Editing a minibinder against an Actinomycetospora polyketide cyclase

The target was an Actinomycetospora protein annotated as polyketide cyclase / dehydrase and lipid transport, possibly just one domain of it.

Target sequence: MARNLTSWAVTADDVPPATAAFIRRQGTTRGLDRDPLAEVTHGLRVDEETMARRPVGPRSERHTTEMLLTPELLIISYRQGVDDTALHVDPNARVSFHRLDQLEVAKPTVGLAKRAPGALPTPPQSVVSVTSTPLGGAQRTTRHVAAGIGPEVTRFREALDAAVERCRPPSL

Starting binder: MYESDSIELGDGSSYLFEFYDDKDKENQADVLKIDKKGDYSDKPIYKLNFKDKTFDEREKIILDYVKNN

The two are predicted to dock like this:
């Protein structure tokens, strides 16, 4: 179980201004022709805190992931820190866009819980794993996000499952 | 470790990429091999370095690793 995760529901308006601008710019770069934040139906923010082992500097490091669901897309945005004031110099900041009509919600593997050396084990039910070829990407990839446990995470997972089902091409 | 991605291969196994943003491991990813059952070893089989790489260059390095291994 990830002990340093805090998760809560958010709307598009809860996304900090620089992060929202970053998501929009990356959407344009990936070929979106509309504002990806305009139709967000569900959002989950996950703050992860880890204890820093540095002799100087902050005693903990923080990371924020927002997962934002629209009728057509899942957006996953990552940044260092709780606020977004340093986003322009964050070399690890990234966002990915996943079309729901090509997306599979994968079962988290037991291996993820075992592998995180030096970190607390992450229970499978606290991980959201999604498989797709992200917009602008060339390779079908499974993204693994430690989302936490709780009613907010459950609601988001249910909304994601329902949205994927609504977008699924008809089968024969 | 701040995130991980996996990429499935044609034989049903996968590569797992574990990304680090710790100051000592910044711009690095550990590569692991996941078998068809979802099991993998405790040790990474390779390490990628993204020093001075843009996001697109990192994606190309990952793709090239998968194509060549």
């Amino acid at each position: 179980m990830a002990r340093n995760l805090t998760s809560w529901a958010v709307t598009a308006d809860d996304v900090p201004p620089a992060t929202a601008a970053f998501i929009r710019r990356q959407g344009t770069t990936r070929g979106l022709d509309r504002d990806p934040l305009a139709e967000v139906t569900h959002g989950l923010r996950v703050d992860e805190e880890t204890m820093a082992r540095r002799p100087v500097g902050p005693r903990s490091e923080r990371h924020t992931t927002e997962m934002l669901l629209t009728p057509e897309l899942l957006i996953i945005s990552y940044r260092q820190g709780v606020d977004d004031t340093a986003l322009h110099v964050d070399p690890n900041a990234r966002v990915s866009f996943h079309r729901l009509d090509q997306l599979e919600v994968a079962k988290p593997t037991v291996g993820l819980a075992k592998r995180a050396p030096g970190a607390l084990p992450t229970p499978p039910q606290s991980v959201v794993s999604v498989t797709s070829t992200p917009l602008g990407g060339a390779q079908r990839t499974t993204r693994h996000v430690a989302a936490g446990i709780g009613p907010e995470v459950t609601r988001f997972r249910e909304a994601l499952d329902a949205a994927v089902e609504r977008c699924r091409p008809p089968s024969l | 470790m701040y995130e991980s991605d996996s990429i499935e291969l044609g034989d049903g196994s996968s590569y797992l990429f574990e990304f680090y943003d710790d100051k000592d491991k910044e711009n690095q990813a550990d590569v692991l091999k996941i078998d068809k059952k979802g099991d993998y070893s405790d040790k990474p089989i390779y390490k990628l370095n993204f020093k001075d790489k843009t996001f697109d260059e990192r994606e190309k390095i990952i793709l090239d690793y998968v194509k060549n291994n």

All structures and binding outcomes here were computed, with no measured affinities behind them.

The first mutant had methionine in place of Phe19 and glutamate in place of Asp30, and was expected to reduce affinity sharply. On the binder's second strand, Phe19 had only grazed the target's Arg94, while Asp30, on the third, formed a salt bridge with the target's Arg115. The mutant could not be placed reliably, and either edit may have been responsible.

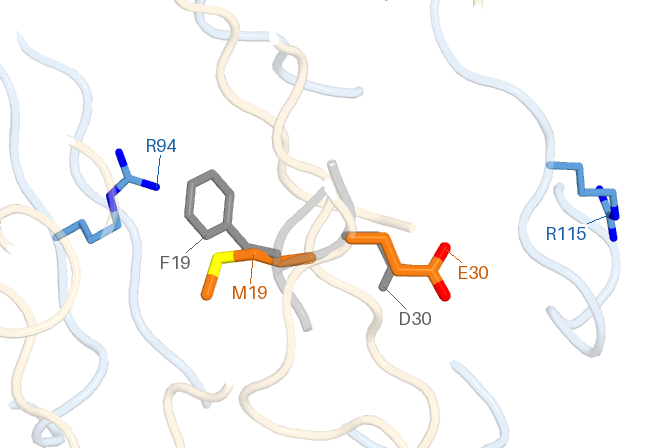
Methionine in place of Phe19 and glutamate in place of Asp30, with old side chains gray, new ones orange, and target residues Arg94 and Arg115 blue. The close-ups each come from a single predicted structure, whose polar contacts are dashed; the text counts only contacts that most of the models share.

With glycine in place of Met1, the modelled interaction got weaker. This terminal residue had only brushed the target's Glu48, which hardly explains the loss, and the new binding geometry was uncertain.

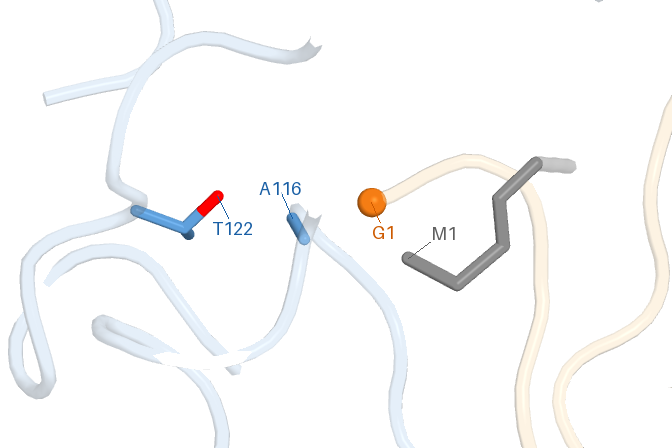
Glycine in place of Met1, overlaid on the earlier pose, with target Ala116 and Thr122.

Tryptophan in place of Tyr20, together with phenylalanine in place of Arg58, was predicted to be very harmful. Tyr20 had no consistent target contact, but Arg58, in the binder's helix, hydrogen-bonded to the backbone of the target's Pro91. A phenylalanine side chain cannot do that, though with two edits and no dependable pose the cause stayed open.

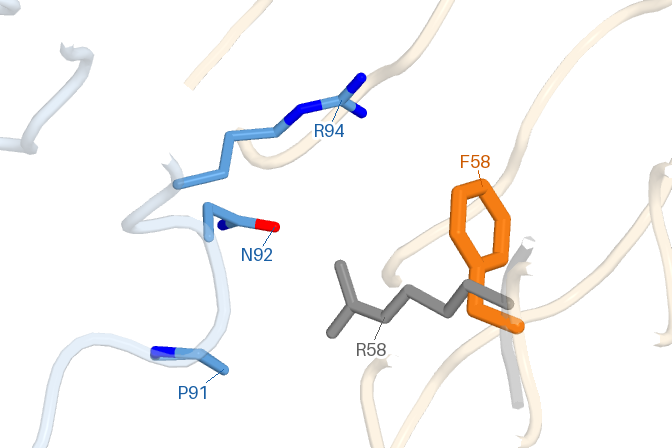
Phenylalanine in place of Arg58, overlaid on the earlier pose, with target Pro91, Asn92 and Arg94.

Glutamate in place of Asp5 was expected to reduce affinity greatly. From the binder's first strand, Asp5 formed salt bridges with the target's Arg94 and Arg143 and lay against its Thr141. Glutamate kept the charge yet gave no clear binding mode, suggesting that aspartate's shorter reach mattered too.

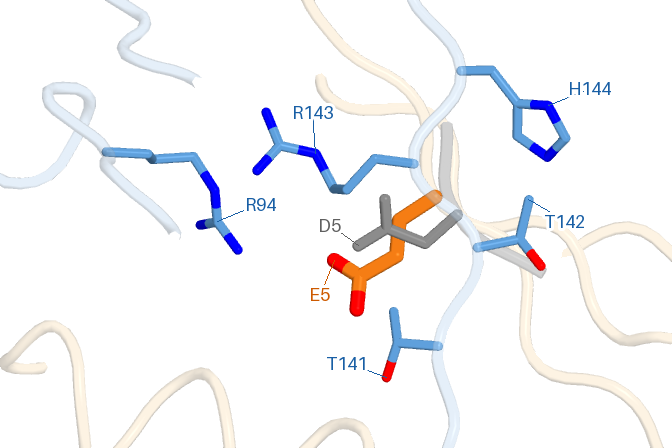
Glutamate in place of Asp5, with target Arg94, Thr141 and Arg143.

The modelled interaction became much weaker with glutamine in place of Ile7. The isoleucine, on the same strand, had rested against the target's Gln139 and Thr141. A flexible, polar side chain probably covered that surface less well, although the mutant's placement was too uncertain to tell.

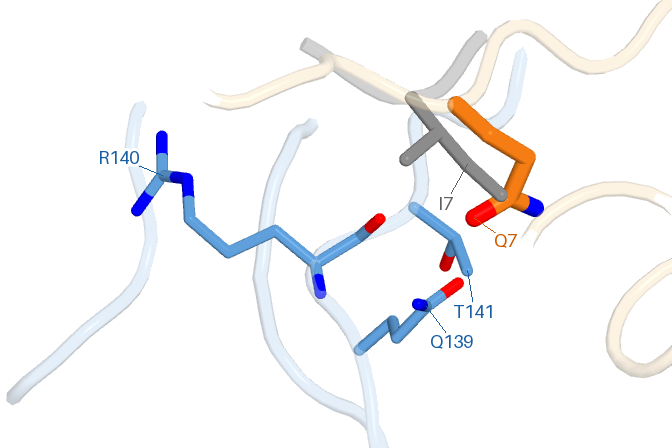
Glutamine in place of Ile7, with target Gln139, Arg140 and Thr141.

Asparagine in place of Ser6 was predicted to be very harmful. Ser6 paired backbone to backbone with the target's Thr142 and also hydrogen-bonded to its His144. No trustworthy complex emerged, perhaps because a larger side chain fitted poorly where the two strands met.

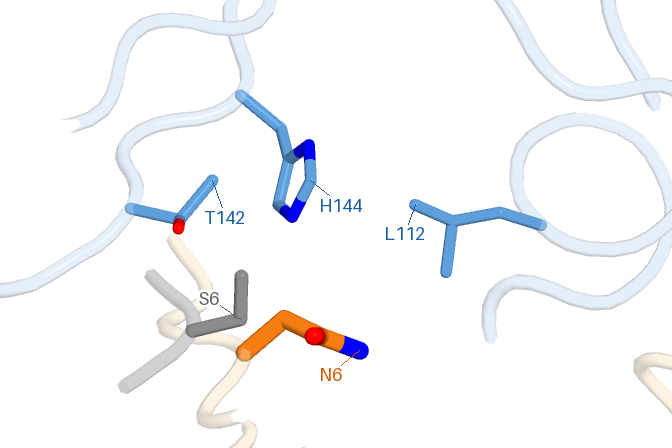
Asparagine in place of Ser6, with target Leu112, Thr142 and His144.

Glutamine in place of Ser6 and aspartate in place of Glu8 were together expected to reduce affinity steeply. Glu8 had just skimmed the target's Gln139, so enlarging the serine was the likelier cause, but the edits were not separated and the pose was unresolved.

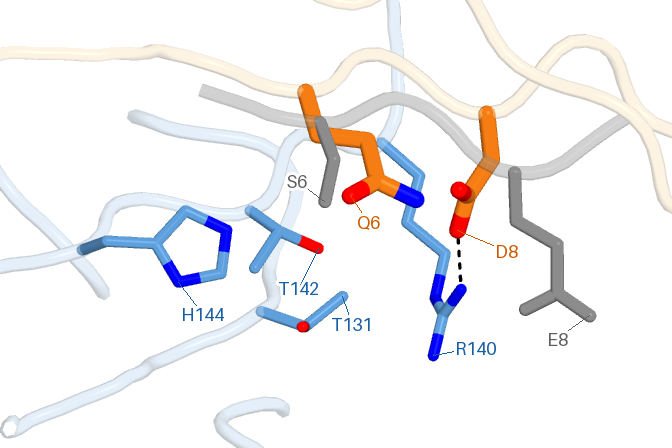
Glutamine in place of Ser6 and aspartate in place of Glu8, with target Arg140, Thr142 and His144.

With phenylalanine in place of Glu3 and alanine in place of Ser4, the modelled interaction got stronger. On the first strand, Glu3 had formed salt bridges with the target's Arg94 and Arg143, and the new ring instead lay against both and against the target's Tyr78. Aromatic rings can sit favorably on arginines, which may have repaid the lost charge pairing. Ala4 kept the backbone hydrogen bond to the target's His144 and added packing there, while the binder's Asp21 lost a hydrogen bond to the target's His63. Neither edit could be credited alone, and both entered the working design.

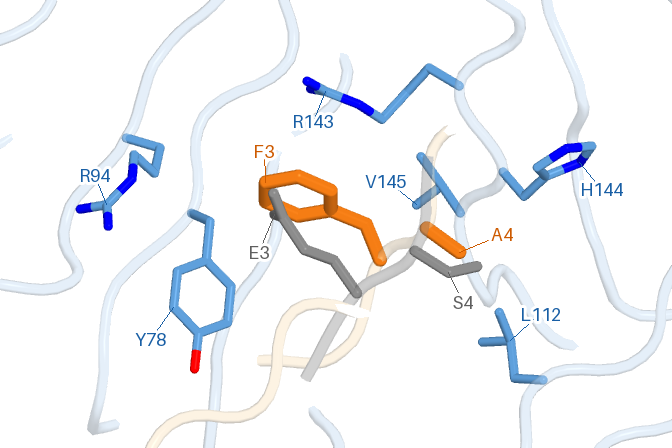
Phenylalanine in place of Glu3 and alanine in place of Ser4, with target Tyr78, Arg94, Arg143 and His144.

Tryptophan in place of Phe55 was expected to enhance affinity greatly. In the working design, this helix residue made only glancing contact with the target's Arg30. Tryptophan settled against the target's Arg94 and hydrogen-bonded to the backbone of its Asn92, so a broader ring bearing an NH donor seemed to suit the site. The binder also shifted: its Phe3 reached the target's Val145, its Arg58 hydrogen-bonded to Asn92, and its Asp5 lost packing against the target's Arg143. The edit was kept.

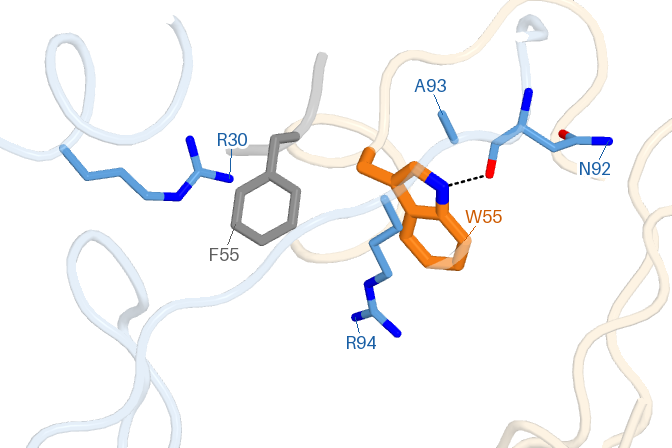
Tryptophan in place of Phe55, with target Arg30, Asn92 and Arg94.

Alanine in place of Met1, along with serine in place of Asp22, was predicted to be helpful. By now Met1 lay against the target's Glu48 and His63 and bonded to both through its backbone, whereas alanine only brushed that area. Serine removed a negative loop charge near the target's Glu61, plausibly easing repulsion, though it was never tested alone. The binder's Tyr2 gained packing with the target's Arg115, and its Glu18 traded a salt bridge to that arginine for packing and a hydrogen bond with the target's Ala113. Phe3 lost touch with the target's Arg143 and Val145. Both edits joined the working design.

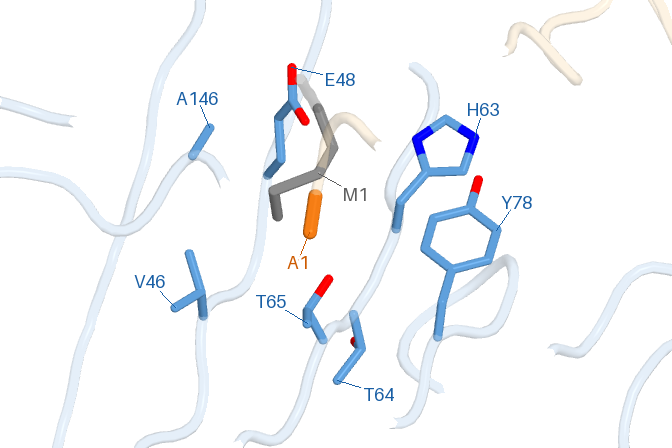
Alanine in place of Met1, with target Glu48, His63 and Tyr78.

The modelled interaction was essentially unchanged with alanine in place of Ile34 and aspartate in place of Glu59. The third strand lost a faint contact with the target's Val110, and the shorter acid in the helix kept its salt bridge to the target's Arg94. The working design stayed as it was.

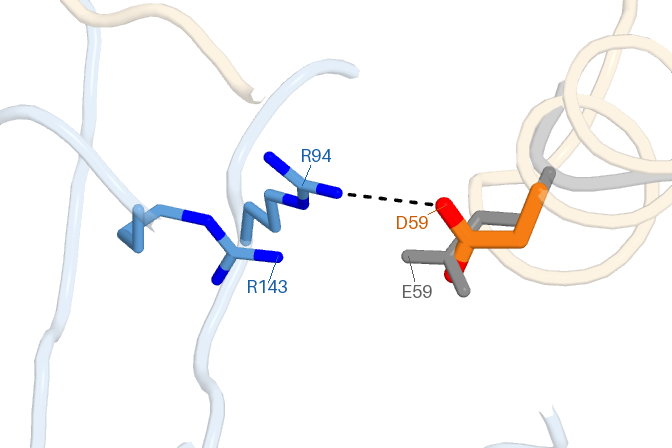
Aspartate in place of Glu59, with target Arg94 and Arg143.

Tryptophan in place of Phe19, paired with histidine in place of Tyr40, was predicted to be very harmful. Phe19's backbone hydrogen bond to the target's Arg115 disappeared, while loop residue 40 went from grazing the target's Gly111 to resting on its Lys114. The binder moved, and the contacts its Tyr2 and Glu18 had recently gained were lost. New packing by its Asp5 and Trp55 apparently did not compensate.

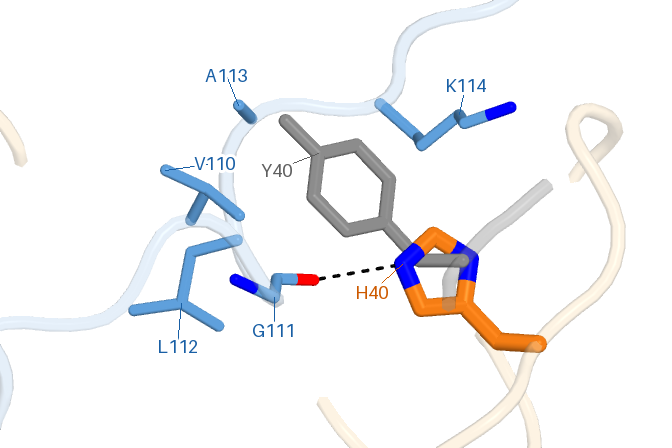
Histidine in place of Tyr40, with target Gly111, Ala113 and Lys114.

Tryptophan in place of Tyr2 and lysine in place of Glu59 made the modelled interaction much weaker. Tyr2 had lain against the target's Arg3 and Arg115, and Glu59 had paired with its Arg94. Lysine would repel that arginine where aspartate had been tolerated, but without a reliable structure the bulkier ring remained a suspect too.

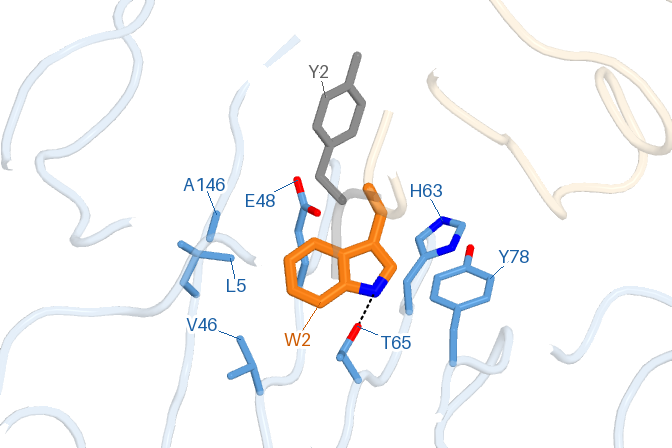
Tryptophan in place of Tyr2, with target Glu48, His63 and Tyr78.

A large drop in affinity was expected from tryptophan in place of Asp5 plus threonine in place of Ser6. The former removed the charge shared by the target's Arg94 and Arg143, and the latter added a methyl beside its Thr142 and His144. Either could explain why no convincing arrangement was found.

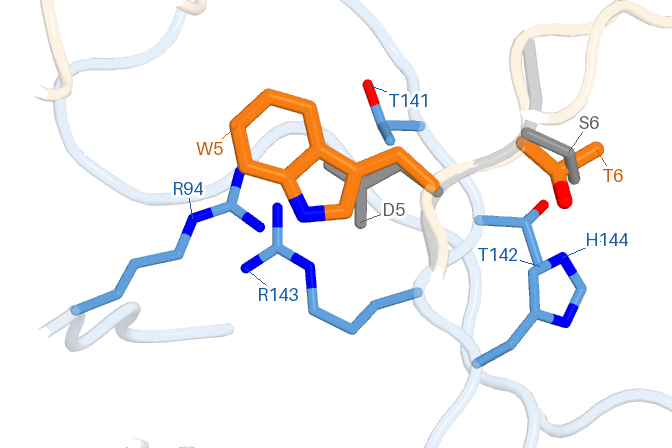
Tryptophan in place of Asp5 and threonine in place of Ser6, overlaid on the earlier pose, with target Arg94, Thr142, Arg143 and His144.

Serine in place of Asp5, with histidine in place of Lys23, was predicted to be very harmful. Lys23, in a loop, bonded through its backbone to the target's Glu61 but sat near the like charge of its Arg54. Any relief there was probably outweighed by losing Asp5's salt bridges, though the placement was doubtful.

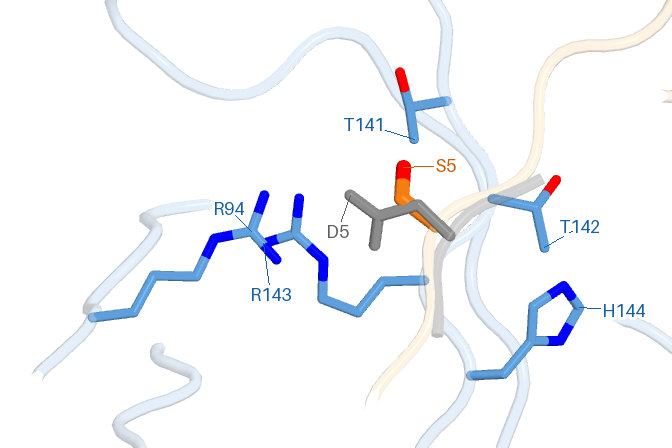
Serine in place of Asp5, overlaid on the earlier pose, with target Arg94, Thr141 and Arg143.

The modelled interaction got far weaker with leucine in place of Ala4 and isoleucine in place of Trp55. Leucine preserved both the backbone bond and the packing with the target's His144. Isoleucine lost the bond to the target's Asn92 and scarcely reached its Arg94, making it the likelier cause. The binder shifted, gaining some packing through its Phe3 and Tyr40 but losing contacts from its Tyr2 and Glu18.

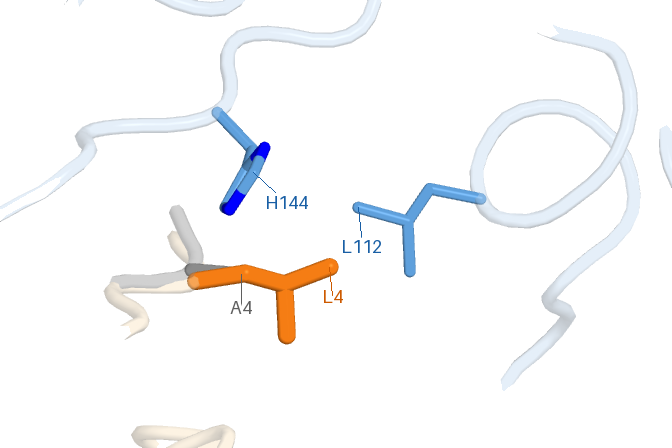
Leucine in place of Ala4, with target Leu112 and His144.

The best design overall therefore carried Ala1, Phe3, Ala4, Ser22 and Trp55. It was expected to bind far more strongly than the starting binder, and its interface was modelled with confidence.

Best design: AYFADSIELGDGSSYLFEFYDSKDKENQADVLKIDKKGDYSDKPIYKLNFKDKTWDEREKIILDYVKNN

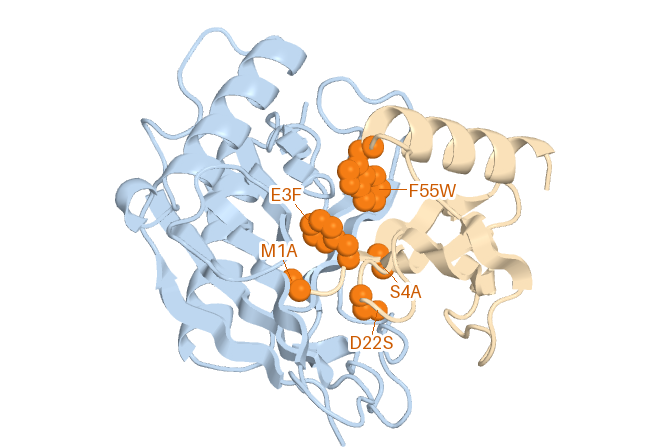
The whole final complex, with the target pale blue, the binder pale orange, and side chains differing from the start as orange spheres.

The predictions favored a binder strand paired with the target's Thr142 and His144, carrying a short acid at position 5, a small serine at 6 and a hydrophobic isoleucine at 7. Phenylalanine at 3 and alanine at 4 were favored as a pair. The target's Arg94 was the hub, met by the binder's Phe3, Asp5, Trp55 and an acid of either length at 59. Tryptophan at 55, offering both a broad ring and a hydrogen bond to the target's Asn92, had the clearest individual support.

The predictions also leaned toward a neutral residue at binder position 22 and toward preserving the contacts of the binder's Tyr2 and residues 18 to 20 with the target's Ala113 to Arg115 loop. They argued against replacing Asp5, enlarging Ser6, putting glutamine at 7 or glycine at 1 and, less certainly, placing a positive charge at 59 or a smaller side chain at 55.